The target is a diguanylate cyclase from Pseudomonadota.

Target sequence: MPNLFQQLAAYNAWANARLYEAALALPEELYFADTGVFFRSLHGTLNHLLLTDRLWLTRLTGVGQQPKRLDEILYRDRRELTLARLAEDARLIALVSGYDEEALARPHAYQTTSGKPQEQPLSDILLHLFNHQTHHRGQAHACLSILTRQEPPSLDLLVMQRGLPPPDLAERLGSSTPA

Starting binder sequence: MFKKLTKEQRQAVLAKFGLEFIDYKREKTGKKSVSDEEFKEILEEFFDKNSPEIEEFLKKAEQ

This is the structural model for those sequences.
Amino acid sequence: MPNLFQQLAAYNAWANARLYEAALALPEELYFADTGVFFRSLHGTLNHLLLTDRLWLTRLTGVGQQPKRLDEILYRDRRELTLARLAEDARLIALVSGYDEEALARPHAYQTTSGKPQEQPLSDILLHLFNHQTHHRGQAHACLSILTRQEPPSLDLLVMQRGLPPPDLAERLGSSTPA
Amino acid sequence: MFKKLTKEQRQAVLAKFGLEFIDYKREKTGKKSVSDEEFKEILEEFFDKNSPEIEEFLKKAEQ
């Protein structure tokens, strides 16, 4: 049976794929438009979500670089951002699949962006990571409503639990030929 | 090659090789952004060029 964090990692990937499909379908000018949300645009919000996941994976693995600013634009091209999101979600799933209950309970030491030492159970860090994703994913979802004046795709966990598969993002990125 | 893959397989391949593709595209073009047509062309070229690695990845995923 998958543990709670394995389920959250799977949901995170599923929800991102649905969100990114809708984001890629937008005209470019709408995708980059300032909607007034915390990170200004859909593009800014999606970059923040990737950035913070990379930040936490750096803290958890000891490998990588911390960002200079939490609103940094990692990828200006939304198609490249999509590829990077897919890679990060697969990386999160793989990482979480390696943790047993003893690992999840173990304190993990890291440094904040300002260099202050912190220590928390790994489970608290993962809970924060996935909760933070859901928080800002909601902001990105609201951007879609604002920009299109239509109902965006549902991101309800229940919809995934009932068996809705993730979309085929390859169709948006590469193939123009339908099956 | 891309047409022969299932939707799940295409998603897995993009997740596995997407960052390498970004590097390949930037090195090939010298640009951070290209047209939709050029992006798709380069993506297909990348998959053809890396076909042995992609096939090996997919075979391991089936086991």
């Amino acid at each position: 049976m998958p543990n709670l964090f394995q389920q959250l990692a799977a949901y995170n990937a599923w929800a991102n794929a649905r969100l990114y499909e809708a984001a890629l379908a937008l005209p470019e000018e709408l995708y980059f438009a300032d909607t007034g949300v915390f990170f200004r645009s859909l593009h800014g919000t999606l970059n923040h979500l990737l950035l913070t996941d990379r930040l936490w994976l750096t803290r958890l693995t000891g490998v990588g670089q911390q960002p200079k600013r939490l609103d940094e634009i990692l990828y200006r091209d939304r198609r490249e951002l999509t590829l990077a999101r897919l890679a990060e979600d697969a990386r999160l799933i793989a990482l979480v699949s390696g943790y047993d209950e003893e690992a999840l309970a173990r304190p993990h030491a890291y440094q904040t962006t300002s260099g202050k030492p912190q220590e928390q159970p790994l489970s608290d860090i993962l809970l924060h990571l996935f909760n933070h994703q859901t928080h800002h994913r909601g902001q990105a979802h609201a951007c879609l409503s604002i920009l299109t004046r239509q109902e965006p795709p549902s991101l309800d966990l229940l919809v995934m639990q009932r068996g809705l598969p993730p979309p085929d993002l390859a169709e948006r990125l590469g193939s123009s030929t339908p099956a | 090659m891309f047409k022969k893959l299932t939707k799940e397989q295409r998603q897995a391949v993009l997740a596995k090789f997407g960052l390498e593709f970004i590097d390949y595209k930037r090195e090939k073009t010298g640009k951070k952004s290209v047209s939709d047509e050029e992006f798709k062309e380069i993506l297909e070229e990348f998959f053809d060029k890396n076909s042995p690695e992609i096939e090996e990845f997919l075979k391991k995923a089936e086991q």

Every structure and binding outcome here comes from computation, with nothing measured in the laboratory.

The first step, Q11Y+A15L+K40V, gives a poorer predicted binder than the starting design. In the binder's first helix, Tyr11 keeps Gln11's hydrogen bond to the target's Leu169 backbone and adds one to Pro167, while Leu15 reaches beyond the target's Leu86 to Ala87 and Ala90. Val40, in the second helix, extends along the target's Gly174 loop. However, binder Leu19 leaves target Ala84 and Ala87, and binder Val34 loses its backbone hydrogen bond to target Arg79. The bulkier side chains may shift the binder away from its existing contacts.

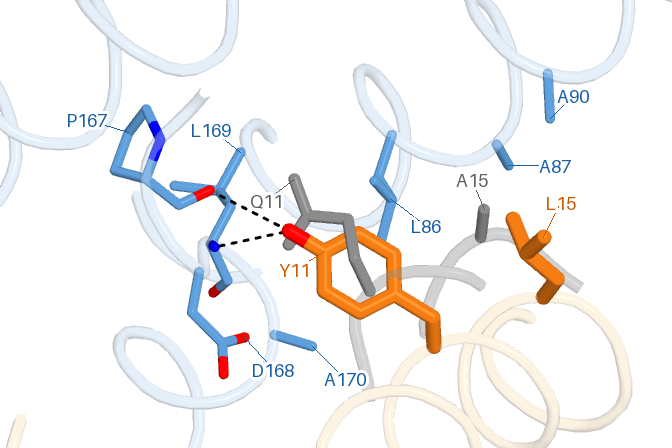
Q11Y and A15L near target Leu86, Ala87 and Pro167 to Ala170, with old side chains gray, new ones orange and target residues blue. Throughout, dashed lines are the polar contacts of just the one model drawn; the discussion ignores those that don't recur across predictions.

L19V, again made on the starting design, is expected to reduce affinity. Leu19, in the first helix, rests against the target's Ala84 and Ala87, which valine only grazes. Alanines offer a low, nonpolar surface, and the shorter side chain probably cannot reach far enough to cover it.

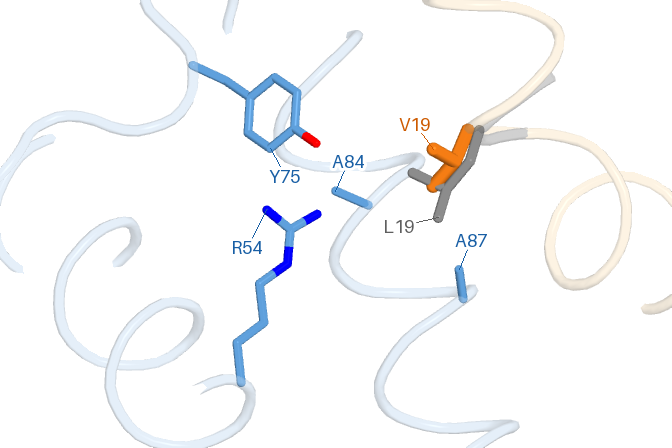
L19V beside target Ala84 and Ala87.

F21L+I22A+R26Q is a large predicted loss. Along the first helix, Leu21 still meets the target's Leu83 as Phe21 did, but Ala22 gives up Ile22's contacts with target Tyr75 and Leu83, keeping only Glu80. Neutral Gln26 cannot reproduce Arg26's salt bridge to that glutamate. A new contact from binder Lys32 to target Arg76 appears to be little compensation for losing both nonpolar cover and a charge pair.

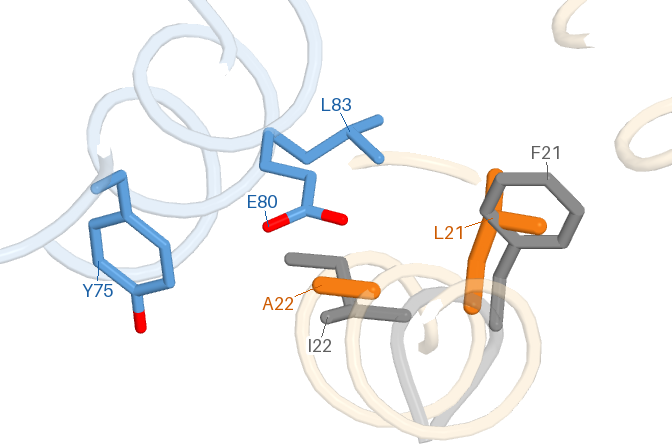
I22A and F21L with target Tyr75, Glu80 and Leu83.

With K3S+F39M+L43A, the design is expected to be a weaker binder. Position 3, in the binder's opening loop, has no lasting target contact either way. In the second helix, Phe39 spans the target's Arg79 and Leu173, whereas Met39 retains only Arg79, and Ala43 loses Leu43's faint touch on Leu173 and Gly174. Uncovering the hydrophobic Leu173 is a plausible cost, though these replacements are not tested separately.

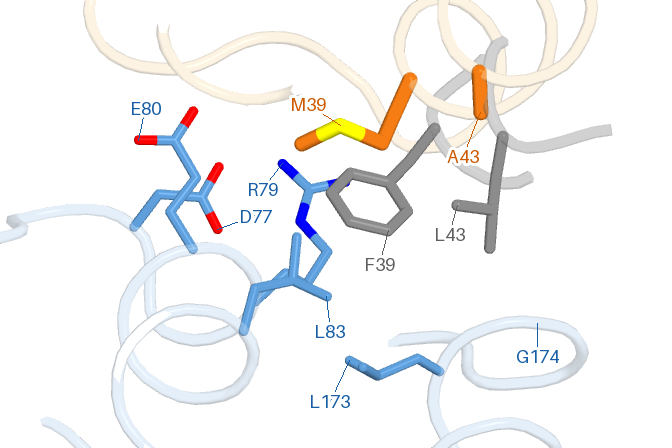
F39M and L43A near target Arg79, Leu173 and Gly174.

The replacement I54V is expected to enhance affinity, and this design becomes the incumbent. Neither isoleucine nor valine at this second-helix position has a steady contact with the target. Elsewhere, binder Asp36 picks up target Ser175. The smaller side chain might subtly change how the binder settles, but the contacts do not really explain the gain.

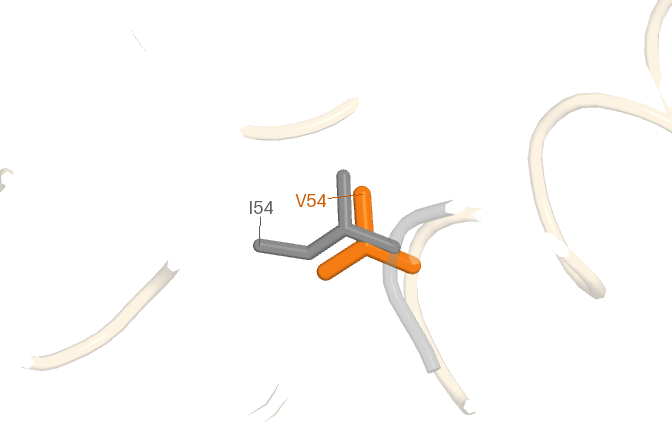
I54V, with no target residue close enough to be drawn.

Adding L19Q+T29S+A61L makes a much poorer predicted binder. Positions 29 and 61 stay clear of the target before and after. Gln19 trades leucine's cover of target Ala84 and Ala87 for a hydrogen bond to Tyr75. New salt bridges form elsewhere, but binder Gln11, Ala15 and Ser33 lose their holds on target Leu169, Leu86 and Asp77, respectively. Together with L19V, this suggests that the alanine patch needs a side chain with both reach and nonpolar character.

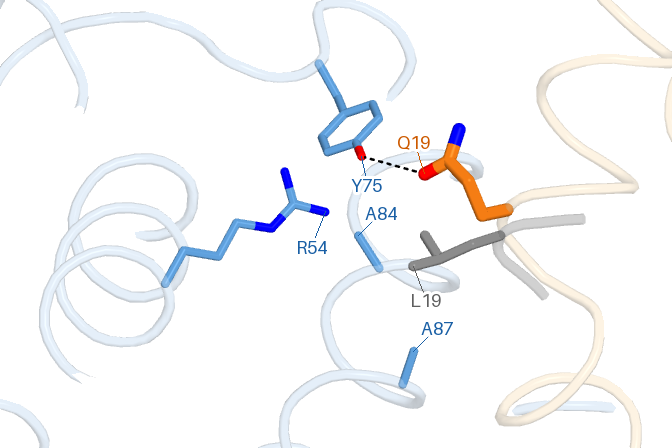
L19Q with target Tyr75, Ala84 and Ala87.

A15G+R26K+S33F is predicted to be harmful. Gly15 lacks the methyl group that alanine sets against the target's Leu86, and glycine also tends to destabilize helices. Lys26 keeps the positive charge but not the salt bridge to target Glu80, perhaps because it lacks arginine's length and forked tip. In the loop between the binder's helices, Phe33 cannot make serine's hydrogen bond to target Asp77 and only brushes it. Any of these losses could contribute.

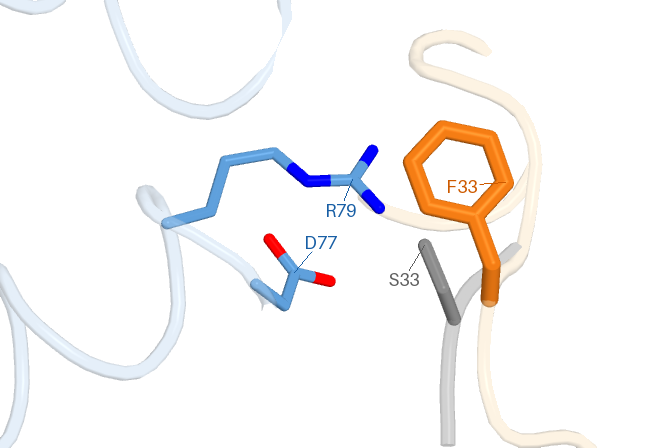
S33F beside target Asp77 and Arg79.

K40R is predicted to be harmless but brings no benefit, so the incumbent stays. Arginine sits more firmly against the target's Gly174 than lysine does, while binder Asp36 lets go of target Ser175. Both side chains are long and positive, and neither forms a salt bridge here, which may be why they are interchangeable.

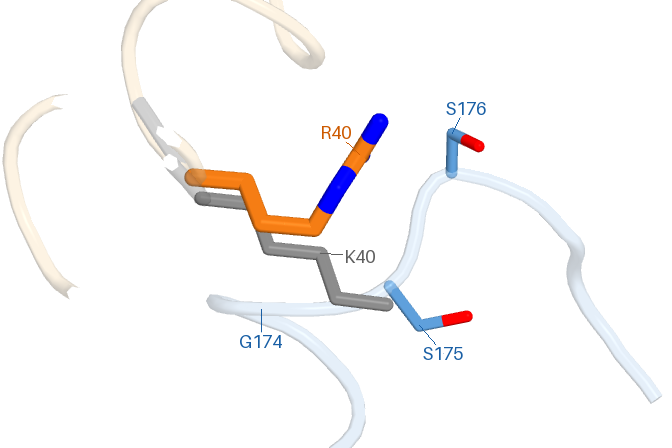
K40R next to target Gly174, Ser175 and Ser176.

The step F2Y+K7Q+L14I is a predicted loss. Tyr2, in the opening loop, turns phenylalanine's contact with target Ala170 into a hydrogen bond to its backbone, and Gln7 stays against target Asp168 as Lys7 did. In the incumbent's first helix, Leu14 bridges the target's Leu83, Leu86, Ala170 and Leu173, but Ile14 keeps only Leu83 and Leu86. Binder Gln11, Ala15 and Leu19 also lose contacts. Isoleucine branches closer to the backbone, and that shape may suit this hydrophobic patch less well.

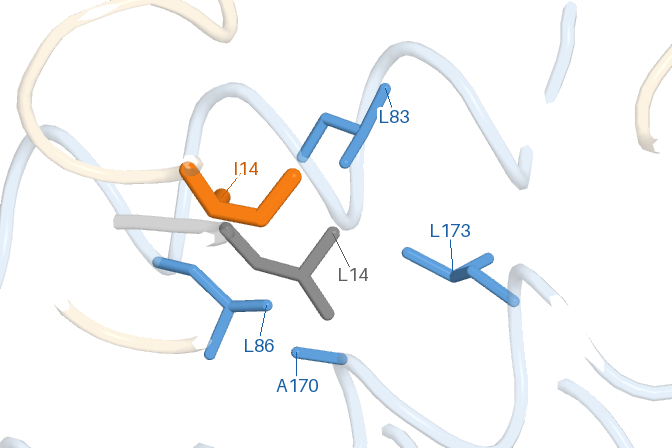
L14I among target Leu83, Leu86, Ala170 and Leu173.

E44H leaves predicted binding about the same and is not adopted at this step. Glu44, in the second helix, has no stable partner on the target, whereas histidine hydrogen-bonds to the backbone of target Gly174. Meanwhile, binder Gln11 loses its bond to target Leu169 and binder Asp36 leaves target Ser175, so the changes may simply cancel.

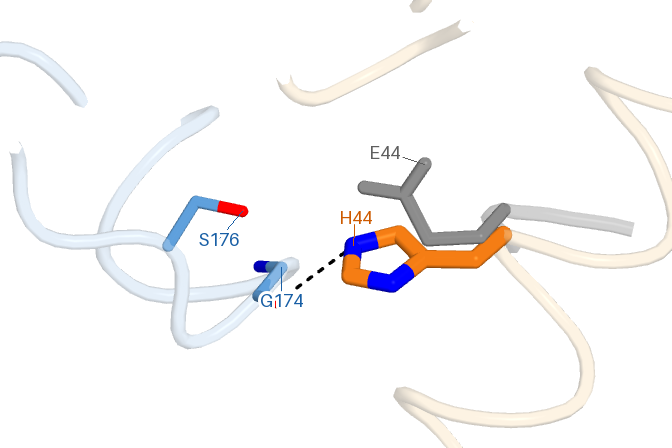
E44H near target Gly174 and Ser176.

L14G+I22L+S35K is expected to reduce affinity sharply. With no side chain, Gly14 abandons the whole hydrophobic patch that Leu14 covers. Leu22 preserves isoleucine's contacts with target Glu80 and Leu83 and adds Tyr75, so it is a less obvious culprit. In the connecting loop, Lys35 loses Ser35's backbone hydrogen bond to target Arg79 and brings a like charge near it. The salt bridge from binder Arg26 to target Glu80 also disappears, so the damage probably has several sources.

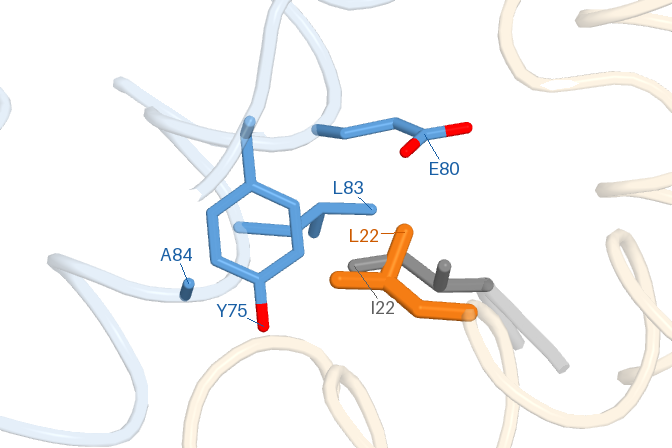
I22L with target Tyr75, Glu80, Leu83 and Ala84.

K7I+L14W+L19M yields a far poorer predicted binder. The replacements alter the first-helix residues that meet target Asp168, the patch around Leu83, and Ala84 and Ala87. The new design cannot be placed reliably on the target, so there are no new contacts to interpret. Tryptophan may be too large for the space Leu14 fills, but that is only a guess.

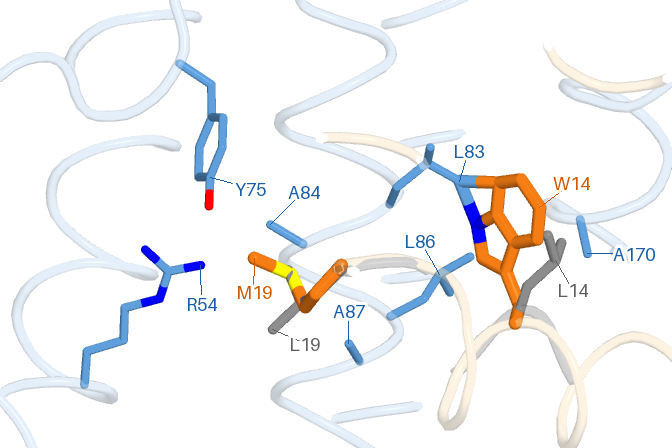
L14W and L19M with target Leu83, Ala84, Leu86, Ala87 and Ala170.

K7N+R26Y+K32F is expected to give a weaker binder. Asn7 maintains lysine's contact with target Asp168, and Phe32, in the connecting loop, settles against target Arg76, which Lys32 only skims. Tyr26, however, loses touch with the target. Glutamine, lysine and tyrosine at position 26 have now all forfeited the salt bridge to target Glu80 in lower-ranked designs, which points to a role for arginine, although it is never replaced alone.

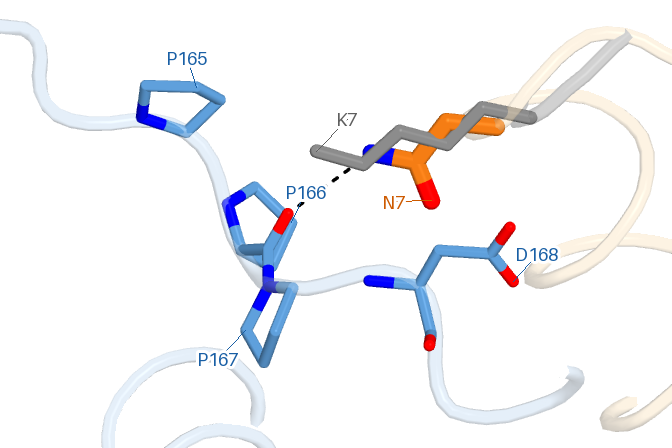
K7N beside target Pro165 to Asp168.

K7S makes no clear difference to predicted affinity and is not kept. Serine stays against the target's Asp168, as lysine did, and adds a hydrogen bond to it. Binder position 7 therefore seems not to need a positive charge, perhaps because binder Arg10 already pairs with that aspartate.

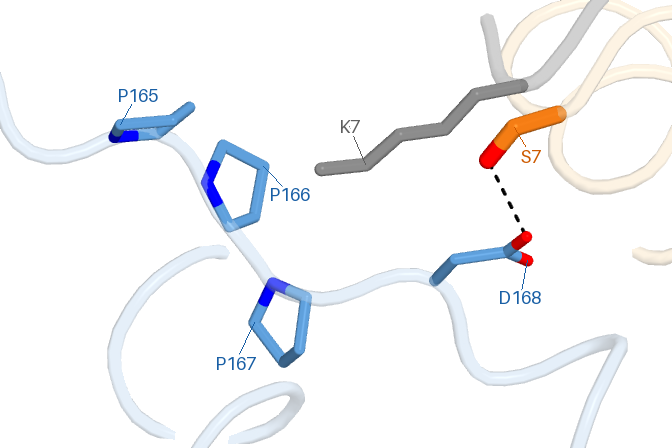
K7S beside target Pro165 to Asp168.

K3N+Q11M+E44H produces a better predicted binder and becomes the incumbent. Asn3 lightly touches the target's Gly174 to Ser176, where Lys3 had no lasting contact. Met11 exchanges glutamine's hydrogen bond to the target's Leu169 backbone for close contact with Asp168 and Leu169. His44 again bonds to the backbone of target Gly174, and binder Asp36 again leaves target Ser175. Since E44H alone was neutral, the gain probably involves Met11, Asn3 or the combination. Methionine's flexible, nonpolar chain may fit this edge well, but its contribution is not isolated.

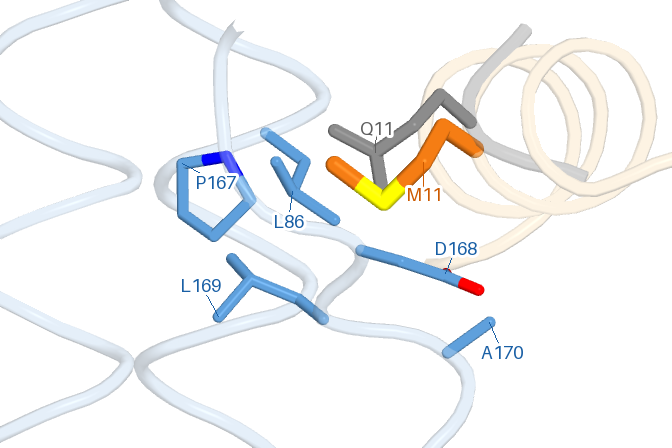
Q11M with target Leu86 and Pro167 to Ala170.

The best design overall carries K3N+Q11M+E44H+I54V. It is expected to be a stronger binder than the start, and its interface is modelled with confidence.

Final binder sequence: MFNKLTKEQRMAVLAKFGLEFIDYKREKTGKKSVSDEEFKEILHEFFDKNSPEVEEFLKKAEQ

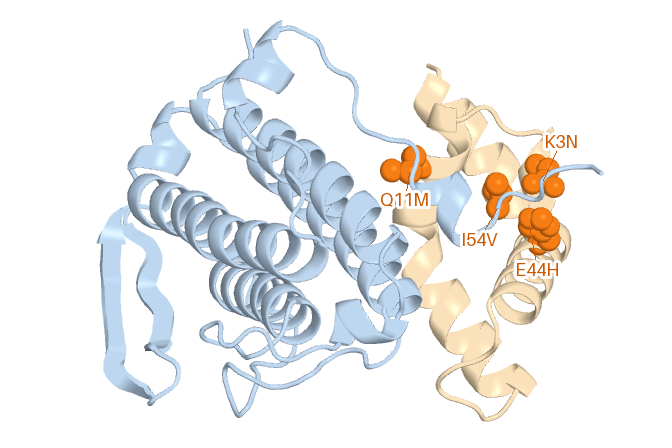
The whole final complex, with the target pale blue, the binder pale orange and side chains that differ from the start as orange spheres.

For this target, the predictions favor well-fitted nonpolar side chains flanked by charge pairs. Binder Leu14, Phe21 and Ile22 gather around target Leu83, Ala15 meets Leu86, Leu19 covers Ala84 and Ala87, and Phe39 spans Arg79 and Leu173. The case for leucine at position 19 is the most direct, since shortening it alone is a predicted loss. Around these, the favored design pairs binder Arg10 with target Asp168, Lys25 and Arg26 with Glu80, and Asp36 with Arg79. Its connecting loop bonds to target Asp77 through Ser33 and to Arg79 through the backbone of Val34 and Ser35.

Binder positions 7, 40 and 44 tolerate the polar replacements tried singly. Valine is preferred at 54 for unclear reasons, and Met11 is favored in company with Asn3 and His44. The predictions argue against shrinking the nonpolar anchors, changing the size or branching of Leu14, making position 19 polar, replacing Arg26 or putting large side chains in place of the loop serines, though most of these warnings come from combined replacements.